The starting design was a 116-residue nanobody (VHH) seated against a largely helical face of its target, an SCP2 domain-containing protein from Chloroflexota.

Target sequence: MADIVPYLERIRAHFELPETREAFRGFARTIQFIITDLRRNFVLSIAQDGSATLTEETLPQPDITFTTSSDTLAGILDGTVNPQLALITRKLKVSGKMEDLAKLQKLF

Starting nanobody: QLQLVESGGGLVQAGGSMRLSCAASGSIINYVMGWHRQAPGKQRELVAAIYGGDIYYDDSVKGRFTISRDNTKNTVYLQMNSLKVEDTAVYYCARFERPLFSTYYWGQGTQVTVSS

The two are predicted to dock like this:
């Protein structure tokens, strides 16, 4: 089991970069992370200006949901797990409107 | 338009070995490549996938099957050892275009029949 909070904070902190904020400007969305092995949920809330906040909570209707284990998420961020392979093998599950997922993919 | 052509299938006795090849008409380097199989009356299932040095195997084939690729030939291989009757299926090569959207290019498939 990985301590997932530092990893999720690394994601949030990327939104302090000017290029990231500009890329996500106008993309006000909530992204829920369901961490299956820890039974903990987190929400990254992206604001209209491209800034982001991270909270430990569960939303009934997030815009985007990532479902994964702590080890898989940590591995993706450490570069030891390929995110495309994790999607294909169902170790990472993603849900949301197709247009939101498509925009998210183009921005990264 | 990408084309994937599988070859190497056929009839083999249980315990035997077979190697499948998938020739792609385009680059495979920056894509997840995979093998799926579909037995009669069953849904198509992922057997193995490869992206760079990262490899996945389904538990039913782990230790018996090996996926590999040759980027200079745009070819993916599936080495199948210790074959069982339950491995009988049509095997399909796939290039995963957008895994987030489950978008794939598929080959025509090659039949593998394992007899007891």

CDR3 supplied much of the interface. Its F96 lay against target I88, P99 against target Q84, L87 and I88, L100 against target L87, V94, L101 and Q105, and F101 against target M98, L101 and A102. From CDR1, V32 met target Q84 and I88, while framework L46 also reached I88. In CDR2, Y51 touched target N82 and Y56 touched target T89.

Numbering runs sequentially along each chain, without an antibody scheme. All structures and outcomes described here were computed, by predicting each complex and assessing its interface, and none was measured.

## Round 1: F101L

Binder F101, in CDR3, rested its ring on target M98, L101 and A102. With leucine in its place, predicted affinity rose, and the variant became the baseline.

The leucine kept target L101 and A102 but gave up M98. Elsewhere, binder L100 traded target L101 for F66, binder Y51 reached target L85, and binder D54 formed a hydrogen bond to target N82. A smaller hydrophobic side chain probably let the loop settle more comfortably against the helix.

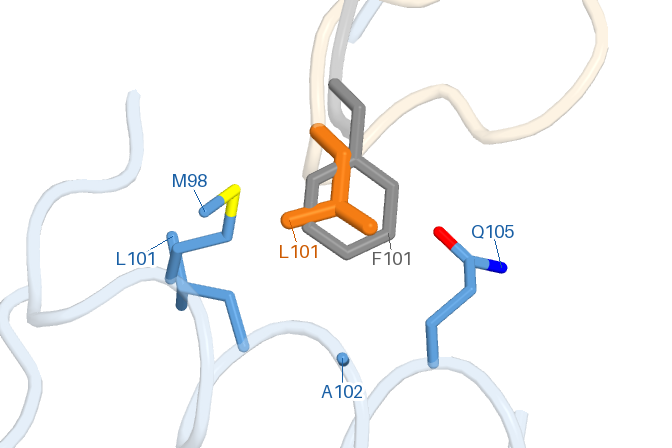
F101L is shown beside target M98, L101, A102 and Q105, with the old side chain gray, the new one orange and target residues blue. The close-ups each come from a single predicted structure, whose polar contacts are dashed; the text goes by what most predictions agree on, which may be fewer bonds.

## Round 2: Y51I

In CDR2, Y51 now touched target N82 and L85. Isoleucine ranked higher there and was carried forward.

It met the same target residues, although binder D54 lost its hold on N82. In CDR3, F96 took over from P99 at target L87, and Y104 reached target I88. A compact aliphatic group may suit the surface of L85 better than a phenol ring, though the shifts in CDR3 could also have contributed.

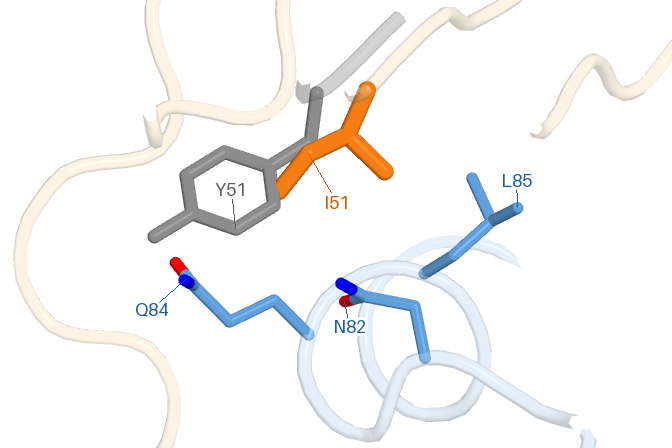
Y51I is shown with target N82, Q84 and L85.

## Round 3: V32D

V32 in CDR1, which sat against target Q84, L85 and I88, was changed to aspartate. Predicted affinity fell sharply, and valine stayed.

The variant could not be placed reliably on the target, so there were no new contacts to interpret. The likely trouble was the cost of stripping water from a carboxylate beside leucine and isoleucine, with no positive partner to compensate.

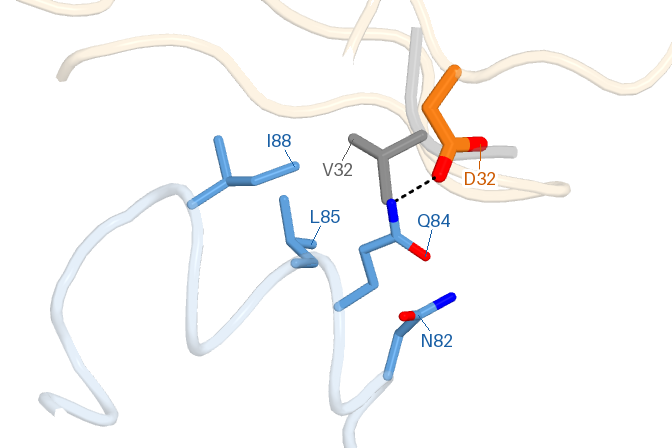
V32D is shown with target N82, Q84, L85 and I88.

## Round 4: R98N

R98 in CDR3 leaned on target Q105. Shortening it to asparagine gave a design that ranked lower and was set aside.

The asparagine made a hydrogen bond to Q105, but binder L100 slipped away from target F66 and L104 toward L87. A polar bond that competes with water was probably poor compensation for that disturbed hydrophobic packing.

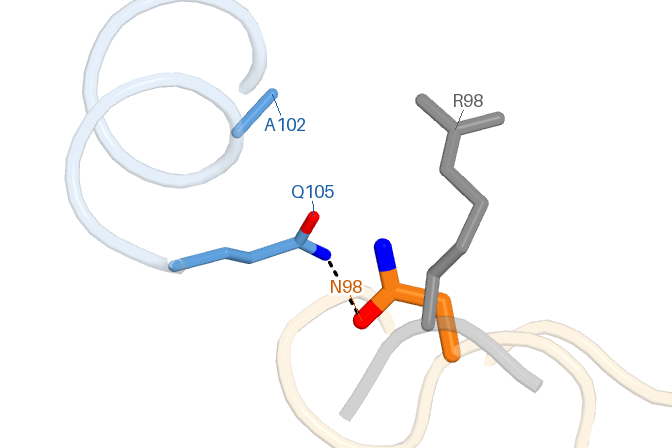
R98N is shown near target A102 and Q105.

## Round 5: R98Y

The same arginine, lying against target Q105, was next replaced by tyrosine. Predicted affinity fell, so the baseline kept R98.

The ring only grazed Q105. Binder D54 regained its hydrogen bond to target N82, while CDR3 contacts shifted, with Y104 leaving target I88. A rigid ring may follow the surface around Q105 less easily than arginine's long, flexible chain.

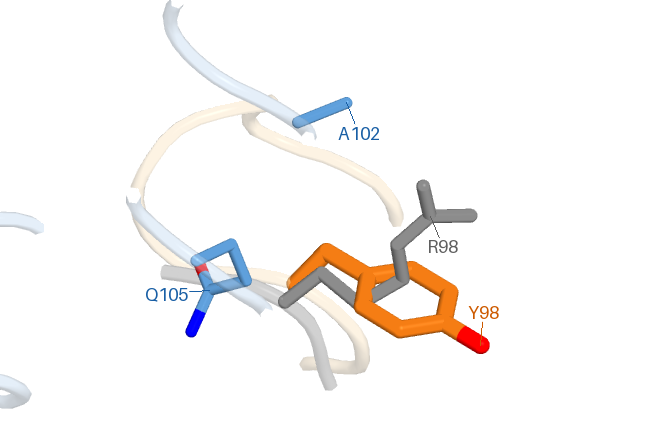
R98Y is shown near target A102 and Q105.

## Round 6: L100V

Binder L100 nestled against target F66, L104 and Q105, and its backbone formed a hydrogen bond to Q105. The valine variant ranked far lower and was dropped.

Valine touched target L87, V94, L101 and Q105, without reaching F66 or L104 and without the backbone bond. It is still hydrophobic, but shorter and branched closer to the backbone, so it probably could not span the distance to F66 while holding the loop in place.

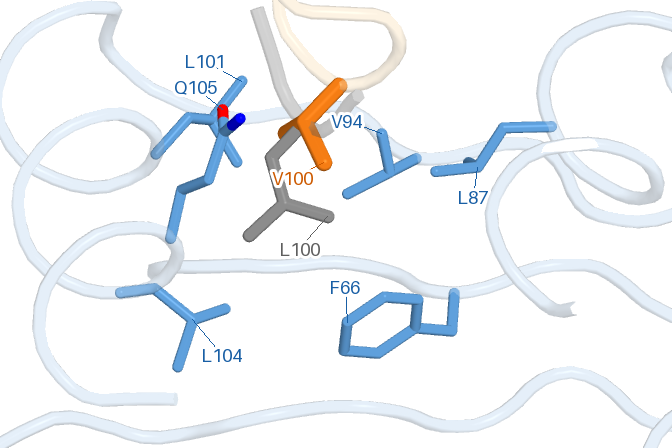
L100V is shown among target F66, L87, V94, L101, L104 and Q105.

## Round 7: Y104A

Y104, toward the end of CDR3, touched target I88. Cutting it back to alanine left predicted affinity about the same, and the change was not adopted.

Alanine had no consistent contact with the target. Other contacts were redistributed, with binder P99 gaining target L87 and I88 as binder L46 lost I88. The tyrosine's contribution seemed either small or easily replaced.

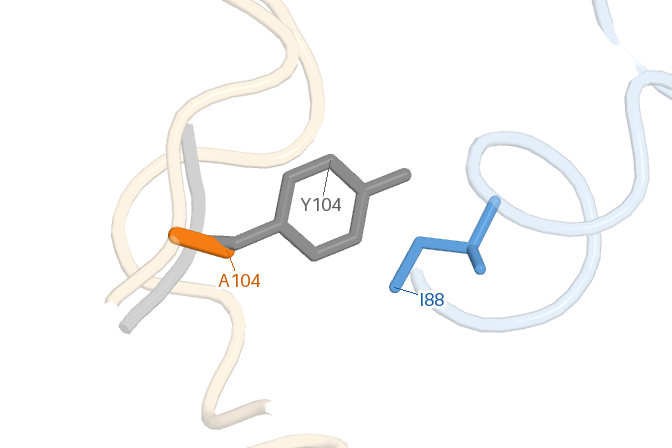
Y104A is shown beside target I88.

## Round 8: F96L

F96 in CDR3, whose ring spanned target Q84, L87 and I88, was changed to leucine. Predicted affinity rose substantially, making this the new baseline.

The leucine touched only I88, and binder Y104 eased away from that residue. A loss of contacts does not by itself explain so large a gain. One possibility is that the ring had crowded the helix, and leucine covered I88 with less strain.

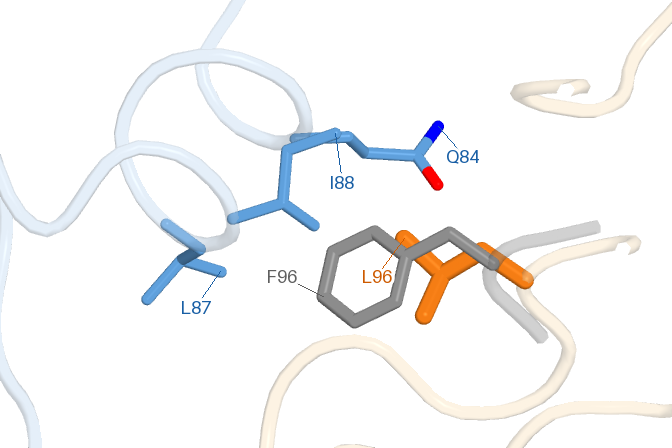
F96L is shown with target Q84, L87 and I88.

## Round 9: Y104F

Binder Y104 now only brushed target I88. Phenylalanine, which lacks the hydroxyl, ranked about level with the baseline, and tyrosine was retained.

The new ring made fuller contact with I88, and the other contacts held steady. Together with the alanine result, this suggested a peripheral position where touching the target mattered little.

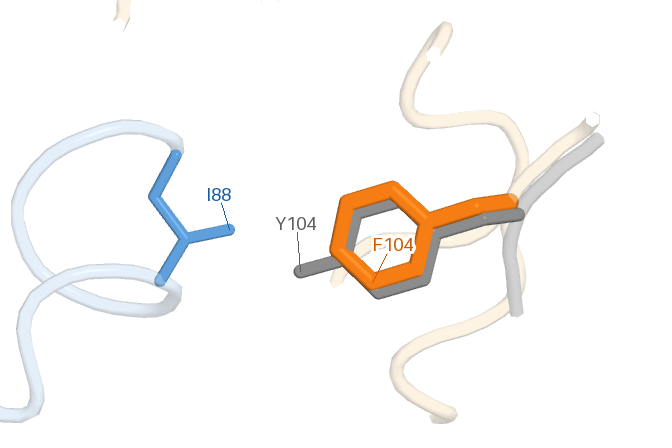
Y104F is shown beside target I88.

## Round 10: I51F

I51 in CDR2, by now resting on target L85 alone, was changed to phenylalanine. The design ranked lower, and isoleucine stayed.

The ring touched both N82 and L85 of the target, and binder D54 also reached L85. At target I88, however, binder L96 lost contact as Y104 gained it. Since tyrosine had also ranked below isoleucine, an aromatic ring here was probably too bulky for the best seating.

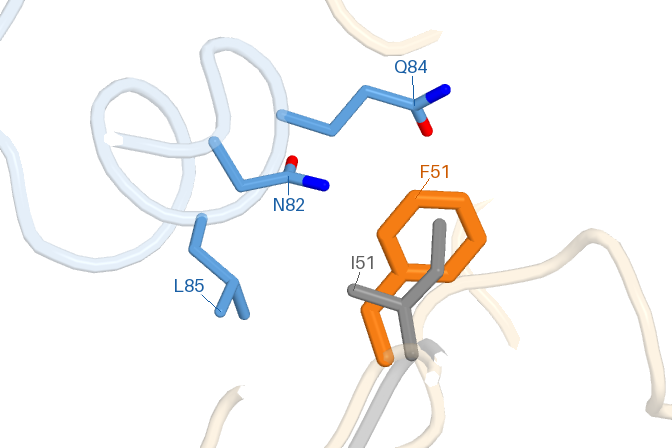
I51F is shown with target N82, Q84 and L85.

## Round 11: L101Y

Binder L101 lay against target L101 and A102. Putting tyrosine there brought a steep fall in predicted affinity, and the change was discarded.

The tyrosine contacted target M98 and A102 and hydrogen-bonded to their backbone. Meanwhile binder L100 shifted from target F66 toward L87 and V94, and binder R98 left target Q105. As with the original phenylalanine, a ring at this position seemed to keep its neighbor from reaching F66, a cost the new hydrogen bonding apparently could not repay.

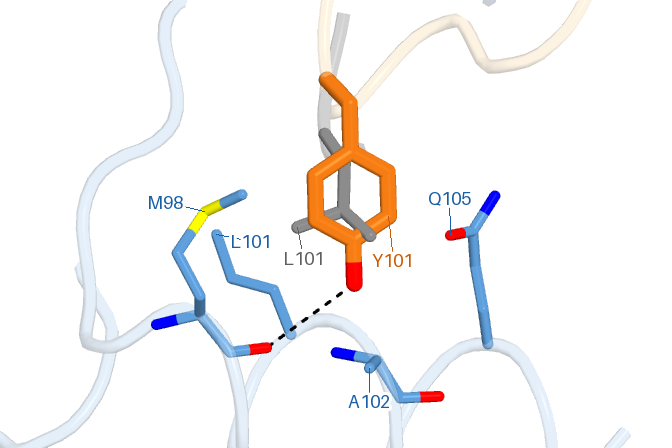
L101Y in the binder is shown with target M98, L101, A102 and Q105.

## Round 12: L100Y

Tyrosine was next placed at binder L100, which touched target F66, L104 and Q105 and held the backbone bond to Q105. This variant ranked far below the baseline, which kept its leucine.

The ring lay instead against target L87, V94, M98 and L101. Binder R98 lost target Q105, and binder L101 lost target L101 and A102. Where valine had seemed too short, tyrosine was probably too large for the leucine's niche and displaced the surrounding loop.

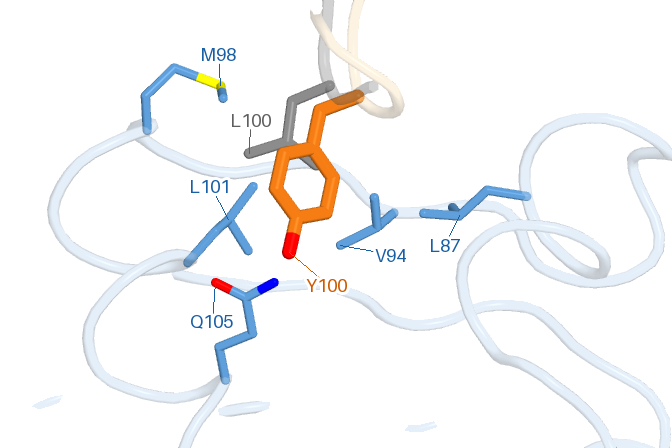
L100Y is shown with target L87, V94, M98, L101 and Q105, with the old binder superimposed on the new pose.

## Round 13: R98N

Binder R98, still against target Q105, was changed to asparagine again, now in a baseline carrying F96L. Predicted affinity fell a long way, and arginine remained.

This time the asparagine touched Q105 without a hydrogen bond, and binder L100 lost its backbone bond to that residue. In both backgrounds asparagine disturbed L100, suggesting that arginine helped position the loop as well as touching the target.

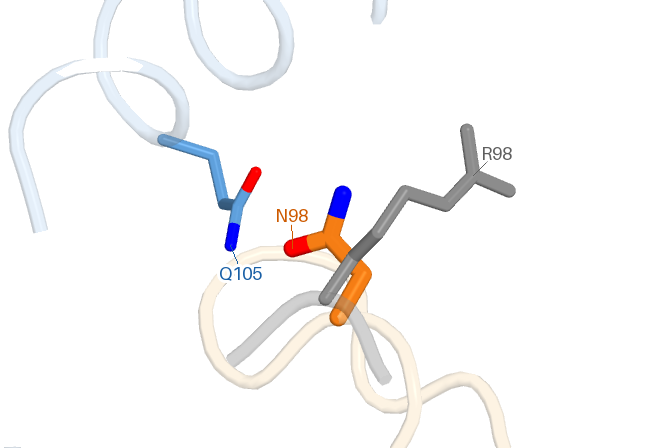
R98N is shown beside target Q105.

## Round 14: P99G

P99 in CDR3 sat against target Q84. With glycine there, the design ranked much lower and was not kept.

The glycine backbone hydrogen-bonded to Q84, and binder V32, L46 and A49 gained contacts around target I88 and T89. But target Q105 lost both binder R98 and the backbone bond from L100, and binder L101 left target A102. Proline restricts the backbone, so it had probably maintained a loop shape that glycine could not.

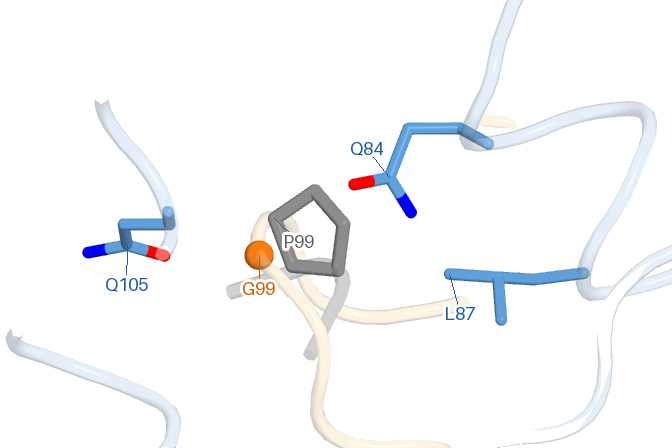
P99G is shown with target Q84, L87 and Q105.

## Round 15: D54S

D54 in CDR2, which only skimmed target N82 and L85, was changed to serine. Predicted affinity was essentially unchanged, and the baseline stood.

Serine was just as marginally engaged with those residues, and no other contacts changed. The negative charge appeared to matter little at this edge of the interface.

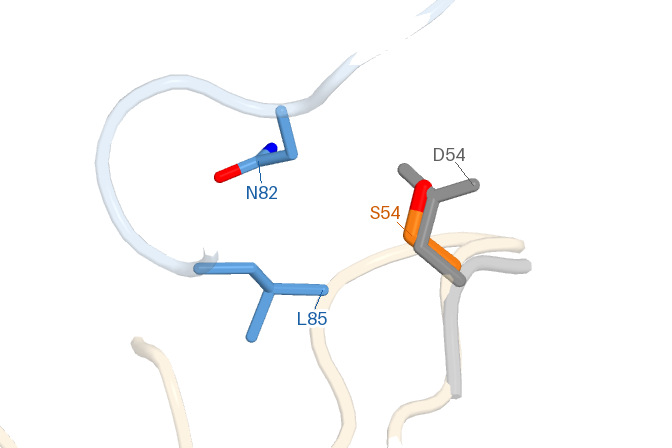
D54S is shown near target N82 and L85.

## Round 16: I51N

Binder I51, in contact with target L85, was replaced by asparagine, a polar residue of similar size. The variant ranked lower, leaving isoleucine in place.

Asparagine formed a hydrogen bond to target N82, which binder D54 now also touched, but it let go of L85. Covering that leucine with a nonpolar side chain was probably worth more than a polar bond to the adjacent target loop.

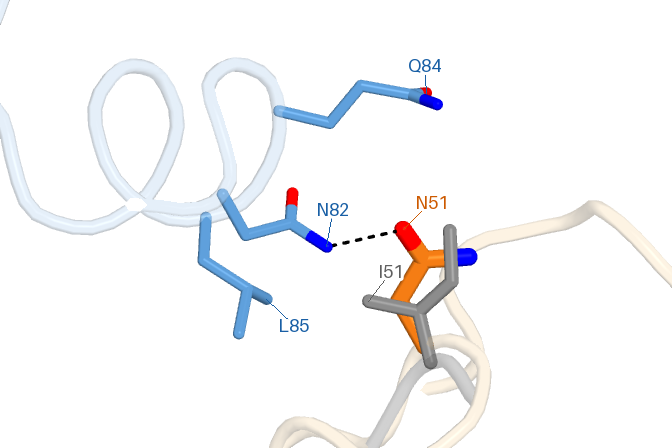
I51N is shown with target N82, Q84 and L85.

## Round 17: P99H

Histidine was substituted for binder P99, which rested on target Q84. Predicted affinity fell heavily, and proline was retained.

The histidine reached target Q84, L87 and Q105, while binder R98 lost Q105. It may have crowded out the arginine, but the similarly large fall with glycine pointed to a shared cause, most likely the loss of proline's backbone constraint.

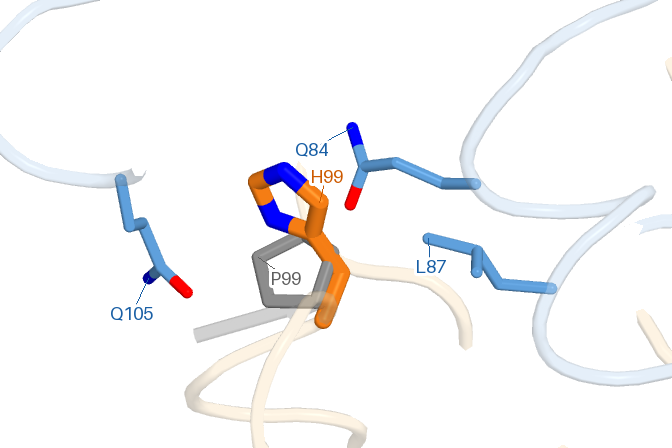
P99H is shown with target Q84, L87 and Q105.

## The best design and what the target favors

The best design carried F101L+Y51I+F96L. It ranked far higher than the start, and its interface was predicted with confidence.

Final nanobody: QLQLVESGGGLVQAGGSMRLSCAASGSIINYVMGWHRQAPGKQRELVAAIIGGDIYYDDSVKGRFTISRDNTKNTVYLQMNSLKVEDTAVYYCARLERPLLSTYYWGQGTQVTVSS

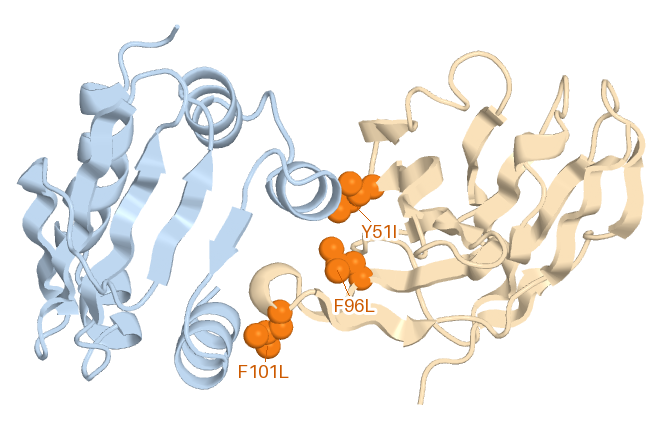
The whole final complex is shown with the target pale blue, the binder pale orange and the side chains changed by F101L+Y51I+F96L as orange spheres.

The predictions favored medium-sized aliphatic side chains against this largely hydrophobic face. Each retained change replaced an aromatic ring, leaving binder I51 on target L85, binder L96 on target I88, and binder L101 on target L101 and A102.

CDR3 appeared to carry the interface. Its L100 was preferred to both a shorter and a bulkier residue, reaching target F66 and L104 while its backbone bonded to Q105. The predictions also favored a rigid P99 beside target Q84, a long R98 along target Q105 and, in CDR1, a nonpolar V32 against target Q84 and L85. Binder L46 and Y56 touched target I88 and T89, respectively, but were never varied, and binder positions 54 and 104 tolerated the changes tried.

On the binder, the predictions argued against aspartate at 32, aromatic rings at 51, 96, 98, 100 and 101, and giving up the proline at 99. Added hydrogen bonds did not raise predicted affinity when they came at the expense of hydrophobic fit or the seating of CDR3.